A binder for this site on a bacterial DUF6883 domain-containing protein faces a mixed chemical problem. Aliphatic and aromatic side chains lie exposed on strands and loops, interspersed with lysines, arginines and glutamates, so nonpolar surface has to be covered without stranding the neighbouring charges. The binder here is an antibody Fv. All structures and binding outcomes described are computed, not measured.

Target sequence: MKLPKDAVISQDKLLRYLLLPREENDKARFLALAGYTLANWEVLEYDLRQLIAKREVSGVEASPFGTKYEVRGSLTGPNGKVLHVVTVWIKLEATGETRFVTLFPDREVAR

Starting design: VH: QVQLVQSGAEVKKPGSSVKVSCKASGGSLELIAIHWVRQAPGQGLEWIGRIVLTTGNTNYNQKFKGRATITADKSTSTAYMELSSLRSEDTAVYYCARYDEDILMGLGYWGQGTLVTVSS VL: QIQLTQSPSSLSASVGDRVTITCSASSSINYVYWYQQKPGKAPKAWIYYTSYLQSGVPSRFSGSGSGTDYTLTISSLQPEDFATYYCQQSSATPETFGGGTKVEIK

Computed backbone of the complex, before any changes:
């Protein structure tokens, strides 16, 4: 199973959550290892879309808001370094929209 | 900044009801659930239920279904938990906690707790 | 319902010790949350999604596990780490907490 190509990746999620340069933002620090920054945020958006285009759903979980999906894979960042990630997406019961929630390092390093 | 402020301590007689409030301030209301968790003296944490703020949808621990009622008022950003037919074993600190599905941090913000004492 | 069994229920340790707390689920779950609670205080979110530290949590804390078996480890115990730690699952309703592990100074 693959997520829809038109899954929503909010600009605010990228700019104000994932890539916001704060001392406590472990996700921004992790993504920066591969060269993802606020300045090139569109690259991360594109790479997340390519990830769900290539990879199948690796996990499914119910939520009071809908259905959560995991998609595991690799991001090759602007500086050429590879990050292994778990991405989390939700299909909202209320609207039927599928949207990006978050990502974190894949510590199992599955393919 | 996200804050949860609960109503004050209550002393109740067996058989009565209590209604605890939890006012949320700060943060988004989208994809937010308010959970209710209690802790009897010297005991662990026990999940009572939750409410999704935008829809009013609830889920309850079956142990409390029939006695617990969780509601919310979006206009005041306040959730409520009412527990009826109180018994002495309902003596506990009652916490509300905020869950934001959009960031997956678990129960990231907790109220200060409300002590409910049930005694004759 | 999914039961979470924490072990040990309490422990005494010295400053500098390595401490490991386990959380076992009665059926497979995808991840756990961990909370720290000090006496008279509300629990604090500590570790989310099994292994990721909340903001402000010292790097001596770590989490790991999968399936039914999860751990919280403190690599070098500090005086401020004396607290009760709870695991929680949200995979199934009702959501459940482990019974807690009280960490005391020796």

Numbering is sequential along each chain and follows no antibody convention. Each round applies its swaps to the baseline, the best design so far, and they carry forward only where stated.

## Round 1

Heavy-chain R50→K + I103→L + light-chain Y48→N is likely a large setback. In the baseline, heavy-chain R50 rests against target P64 and heavy-chain I103 against target Y17, while light-chain Y48 grazes target K27. The variant has no reliable pose, so although two swaps are conservative, none can be cleared or blamed.

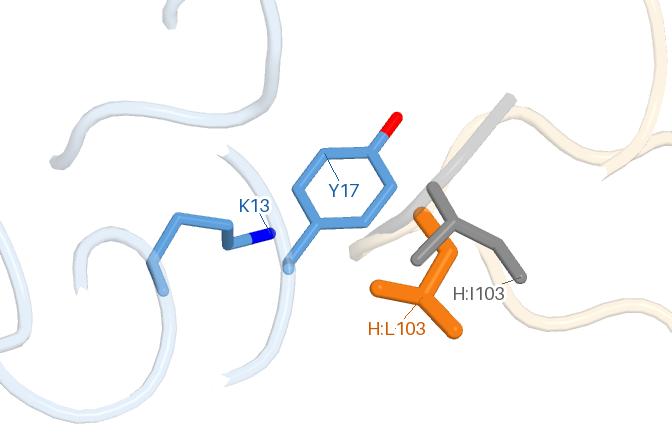
Heavy-chain I103→L beside target K13 and Y17, with the old side chain gray, the new one orange and target residues blue. Dashes in these pictures mark polar contacts in a single prediction; only those that persist from model to model count as bonds in the text.

## Round 2

Heavy-chain L31→E + I103→G + light-chain T50→S is predicted to leave the antibody binding much less tightly. The heavy-chain swaps remove nonpolar side chains that meet the target at F65 and L92, and at Y17, respectively. Light-chain T50 has no stable contact. Lost hydrophobic packing is a plausible cause, but the variant cannot be placed with confidence.

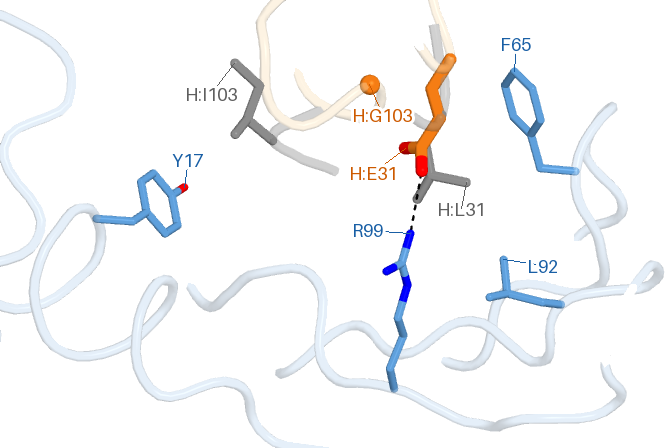
Heavy-chain L31→E + I103→G with target Y17, F65, L92 and R99.

## Round 3

The variant heavy-chain Y99→K + light-chain S51→E has lower predicted affinity than the baseline. Light-chain E51 replaces a backbone hydrogen bond to target R107 with packing and a salt bridge. Heavy-chain K99, however, gives up the tyrosine's contact with target F65, and heavy-chain E101 loses target S63 and I90. The new ion pair apparently fails to offset these losses.

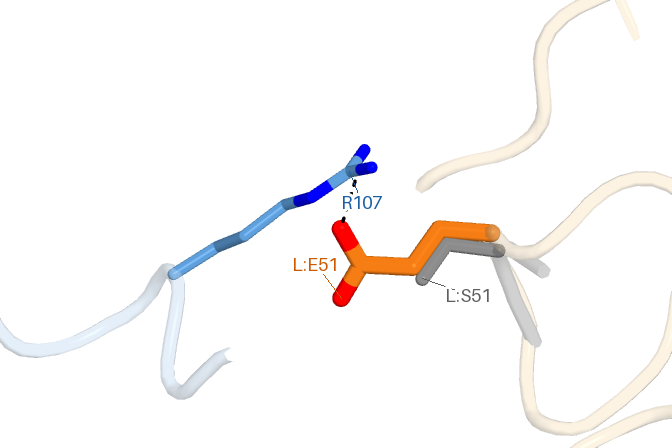
Light-chain S51→E with target R107.

## Round 4

Checked in silico, heavy-chain I32→Q + G106→Q looks like an upgrade, and it becomes the baseline. Direct contacts do not explain this: before and after, position 32 only brushes target F65 and position 106 has no steady partner. The effect may be indirect, through loop shape. Heavy-chain A33, Y99 and D102 gain packing against target F65, P64 and Y17, respectively, while heavy-chain E101 releases target S63, F65 and K68.

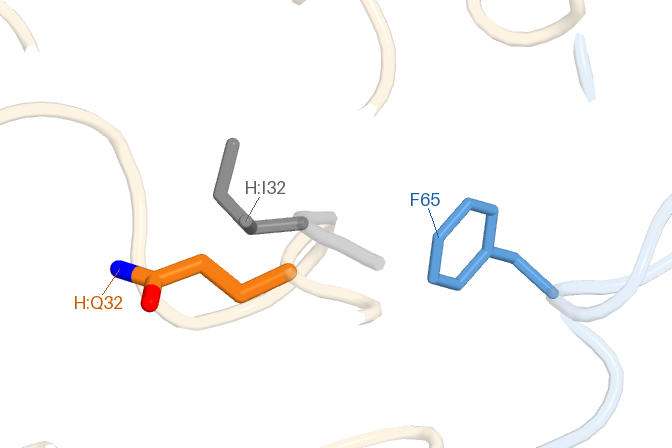
Heavy-chain I32→Q with target F65.

## Round 5

Heavy-chain L31→E + light-chain V32→L is likely a setback. The glutamate keeps the leucine's contact with target F65, adds target L92 and forms a salt bridge with target R99. Light-chain position 32 stays off the target, but light-chain S55 loses its hydrogen bond to the backbone of target E24. Partly burying a carboxylate beside heavy-chain E30, which already pairs with that arginine, may cost more than it returns.

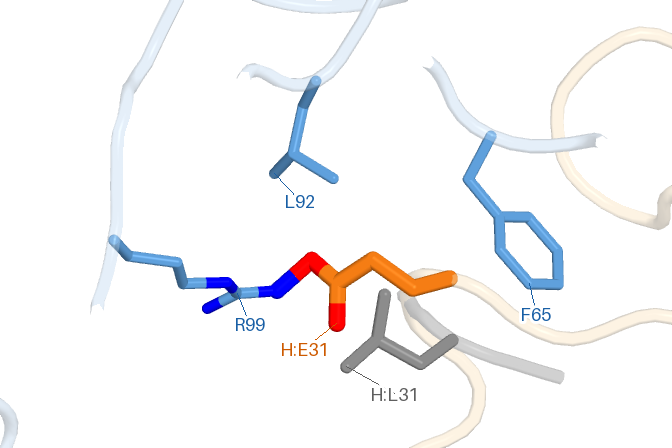
Heavy-chain L31→E with target F65, L92 and R99.

## Round 6

Heavy-chain L31→E + Q32→I is expected to weaken binding greatly. The glutamate again reaches target F65, L92 and R99, and light-chain S55 again loses its bond to target E24. The restored isoleucine, like the glutamine, just skims target F65. The steeper fall than in round 5 suggests that heavy-chain Q32 is useful, although the two variants also differ at light-chain position 32.

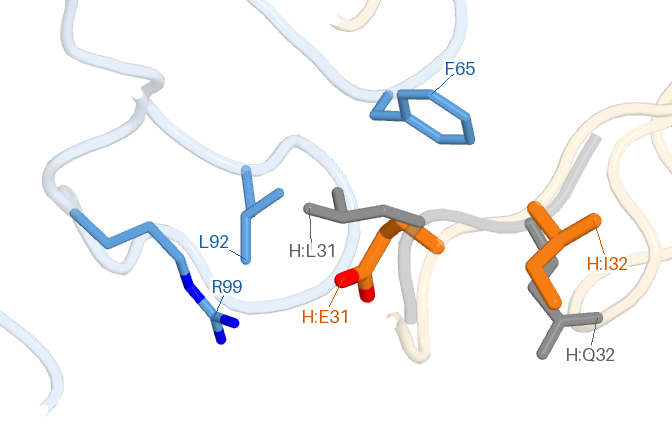
Heavy-chain L31→E + Q32→I with target F65, L92 and R99.

## Round 7

For heavy-chain A33→V + R50→Y + light-chain Y31→W, computed affinity is far below the baseline. The valine touches target P64 as well as F65, and the new tyrosine retains the arginine's contact with target P64. Light-chain position 31 switches its hydrogen bond and packing from target E70 to E61. Meanwhile heavy-chain E30 loses its salt bridge to target R99, and heavy-chain M105 leaves target S63 and K68. Added bulk may be displacing these contacts.

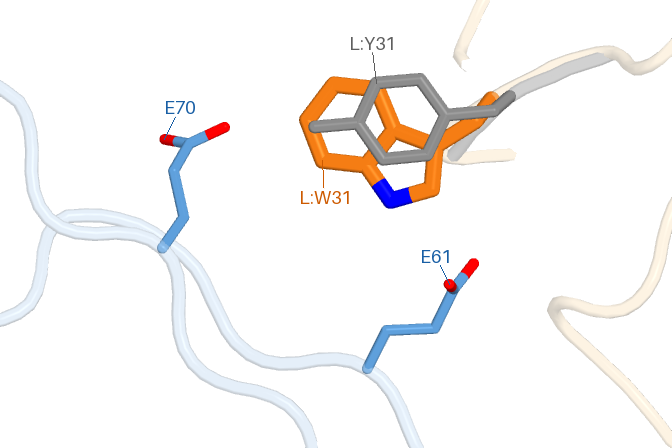
Light-chain Y31→W with target E61 and E70.

## Round 8

In silico, heavy-chain L31→W + V52→Y looks like a major downgrade. Both original side chains lie against target F65. Two large rings may overcrowd that phenylalanine, though no trustworthy pose is available to show it.

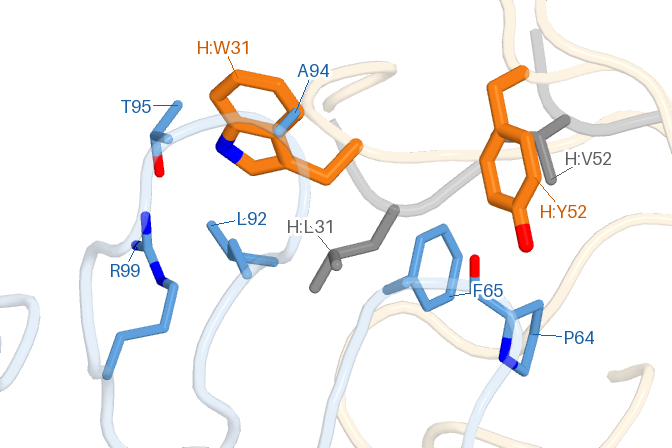
Heavy-chain L31→W + V52→Y with target residues including P64, F65, L92 and R99.

## Round 9

Heavy-chain R50→A + light-chain Y52→D is likely a severe setback. The arginine contacts target P64, while the tyrosine covers target F104 and R107 and hydrogen-bonds to the backbone of target P105. The variant's placement is uncertain. Shortening both side chains presumably removes support at two separate patches.

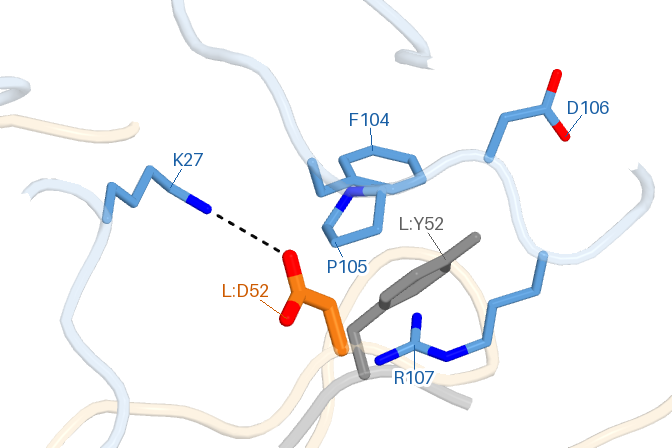
Light-chain Y52→D with target K27, F104, P105, D106 and R107.

## Round 10

Heavy-chain D102→Q + L104→Y is predicted to leave binding much looser. The aspartate's salt bridge to target K13 and packing against target Y17 give way to a hydrogen bond with that lysine. The leucine sits against target K68 and V101, whereas the tyrosine finds no stable contact. Heavy-chain Y99 and E101 gain polar contacts with target K68, which seem not to compensate for the lost charge and aliphatic fit.

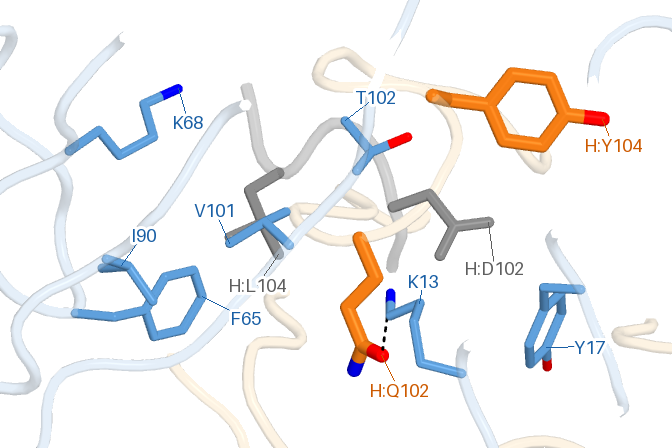
Heavy-chain D102→Q + L104→Y with target residues including K13, Y17, K68 and V101.

## Round 11

The variant heavy-chain E30→D + L31→Y + I103→G has far lower modelled affinity than the baseline. Aspartate keeps the charge but loses the salt bridge to target R99, plausibly because it is one methylene shorter. The tyrosine contacts target L92 as well as F65, and the glycine preserves a backbone hydrogen bond to target K68. Yet heavy-chain D102 loses its ion pair with target K13 and heavy-chain L104 leaves target V101, perhaps because glycine loosens their loop.

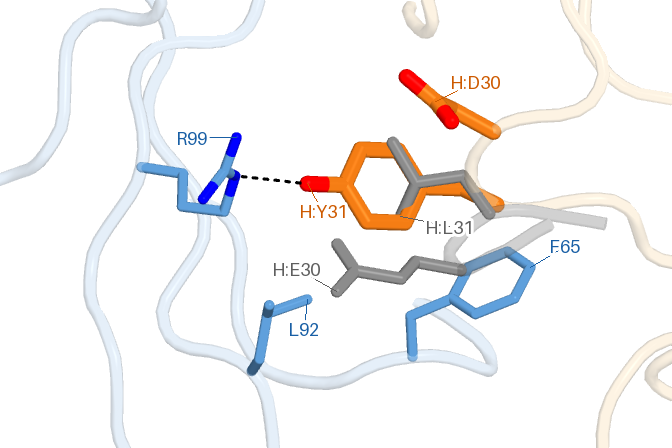
Heavy-chain E30→D + L31→Y with target F65, L92 and R99.

## Round 12

Checked computationally, heavy-chain E30→N + light-chain S55→K looks like a downgrade. Neutral asparagine forfeits the salt bridge to target R99. The lysine merely grazes target E24, whose backbone the serine engages in a hydrogen bond, so a nearby opposite charge does not guarantee an ion pair. Either loss could account for the result.

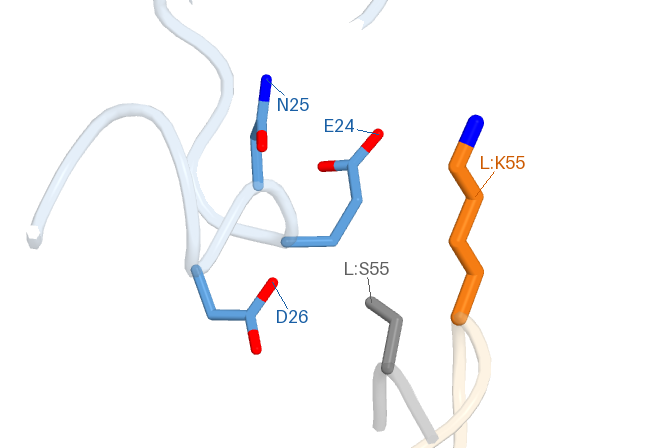
Light-chain S55→K with target E24, N25 and D26.

## Round 13

Heavy-chain N57→T + light-chain Y49→R is likely an improvement, and both swaps carry forward. The arginine trades the tyrosine's hydrogen bond to target K68 for a salt bridge with target E70, while still lying against target F104. Heavy-chain position 57 makes no steady contact in either form. The pose shifts, and heavy-chain E101 takes over from D102 as the ionic partner of target K13. The new charge pairing may help, but neither swap is tested alone.

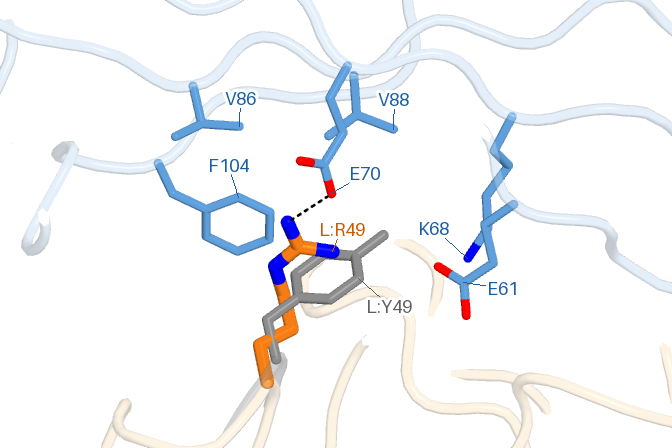
Light-chain Y49→R with target residues including K68, E70 and F104.

## Round 14

Light-chain Y48→Q + R49→Y + Y52→S is expected to tighten binding, and it becomes the baseline. The glutamine gives up a hydrogen bond to target N25 and packing against target F104, leaving only glancing contacts. The restored tyrosine exchanges the salt bridge to target E70 for a hydrogen bond to target K68 and spreads over target V88, T102 and F104. The serine loses target P105 and R107, but stays against target F104 and hydrogen-bonds to target K27.

The pose shifts again, bringing heavy-chain L31 onto target L92 and heavy-chain I103 onto target T102. Removing two flanking rings may let the central tyrosine settle more fully onto the target's strands.

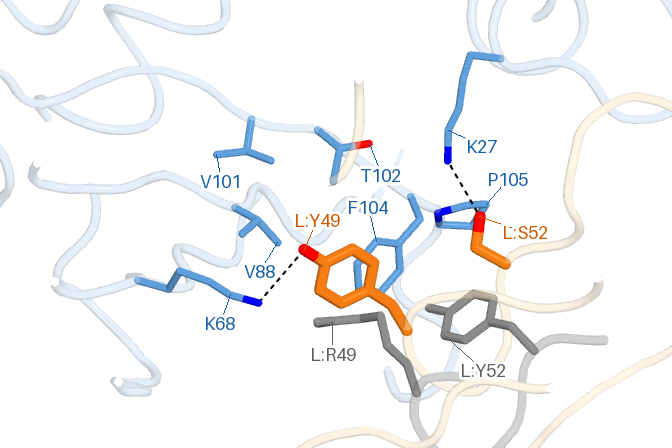
Light-chain R49→Y + Y52→S with target residues including K27, K68, V88, T102 and F104.

## Round 15

With heavy-chain A33→K + light-chain S52→Y, predicted affinity falls far below the baseline. A long, charged side chain replaces an alanine at the edge of target F65, and a ring replaces the serine that bonds to target K27. No dependable pose emerges. Earlier baselines accommodate this tyrosine, which casts suspicion on the lysine, although the ring may no longer suit the shifted interface.

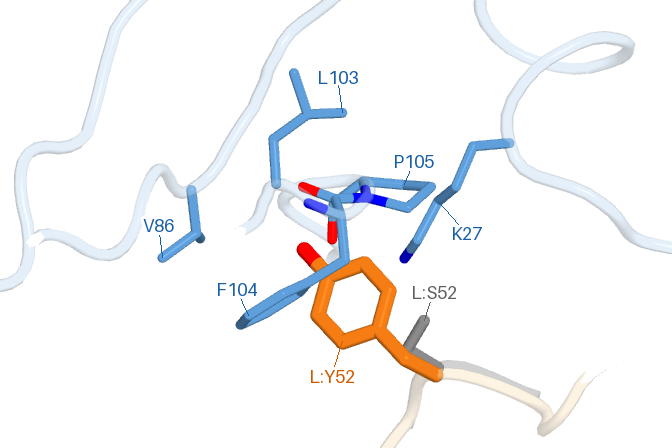
Light-chain S52→Y, laid onto the earlier design's pose, with target K27, V86, L103, F104 and P105.

## Round 16

Assessed in silico, light-chain Y49→F + S55→Y looks like a downgrade. Phenylalanine retains the packing against target V88, T102 and F104 but lacks the hydroxyl that bonds to target K68. The new tyrosine leans on target R22, where the serine only skirts the loop. Heavy-chain D102 gains a salt bridge to target R16, but heavy-chain L104 and M105 lose target V101 and P64, respectively, and light-chain S59 loses a backbone bond to target E24. The missing hydroxyl and the added bulk could both contribute.

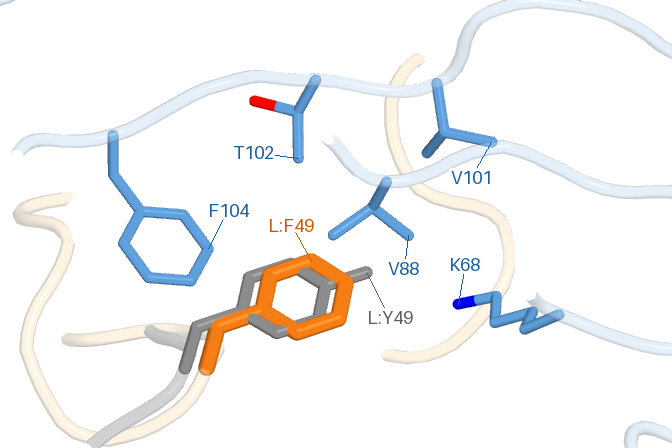
Light-chain Y49→F with target K68, V88, V101, T102 and F104.

## The resulting design

The best design is that of round 14, predicted to bind far better than the start and with a confidently modelled interface. It carries heavy-chain I32→Q + N57→T + G106→Q and light-chain Y48→Q + Y52→S, with light-chain position 49 back at tyrosine.

Final design: VH: QVQLVQSGAEVKKPGSSVKVSCKASGGSLELQAIHWVRQAPGQGLEWIGRIVLTTGTTNYNQKFKGRATITADKSTSTAYMELSSLRSEDTAVYYCARYDEDILMQLGYWGQGTLVTVSS VL: QIQLTQSPSSLSASVGDRVTITCSASSSINYVYWYQQKPGKAPKAWIQYTSSLQSGVPSRFSGSGSGTDYTLTISSLQPEDFATYYCQQSSATPETFGGGTKVEIK

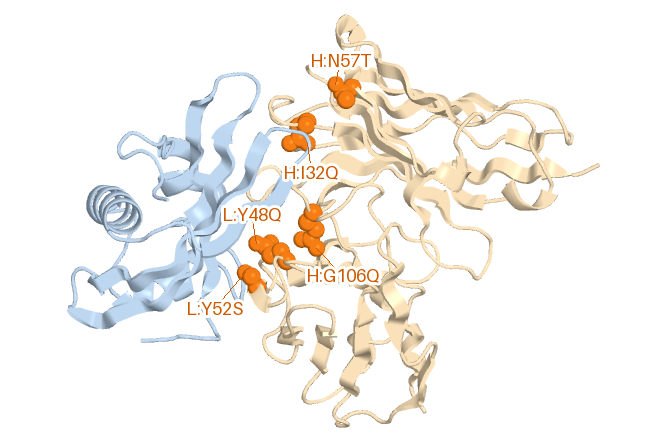
The whole final complex, with the target pale blue, the binder pale orange and side chains that differ from the start as orange spheres.

On the heavy chain, the predictions favor surrounding target P64 and F65 with the antibody's L31, R50, V52, Y99 and M105. They also favor a full-length glutamate at heavy-chain position 30 for target R99, an aspartate at 102 beside target K13 and Y17, and aliphatic side chains at 103 and 104 over target T102 and V101. Heavy-chain glutamines at 32 and 106 are favored as a pair, despite little direct contact.

On the light chain, the predictions favor a tyrosine at 49 that both covers the strand surface and bonds to target K68, flanked by smaller polar residues at 48 and 52. Light-chain Y31, S91 and S59 supply hydrogen bonds to target E70, E61 and E24, respectively.

The changes to avoid, all inferred from combined swaps, are new charges or large rings around target F65, glycine at heavy-chain position 103, and a shortened acid at heavy-chain 30 or a neutral residue there or at 102. An added salt bridge is not enough by itself, since several variants gain one and are still predicted to bind less tightly.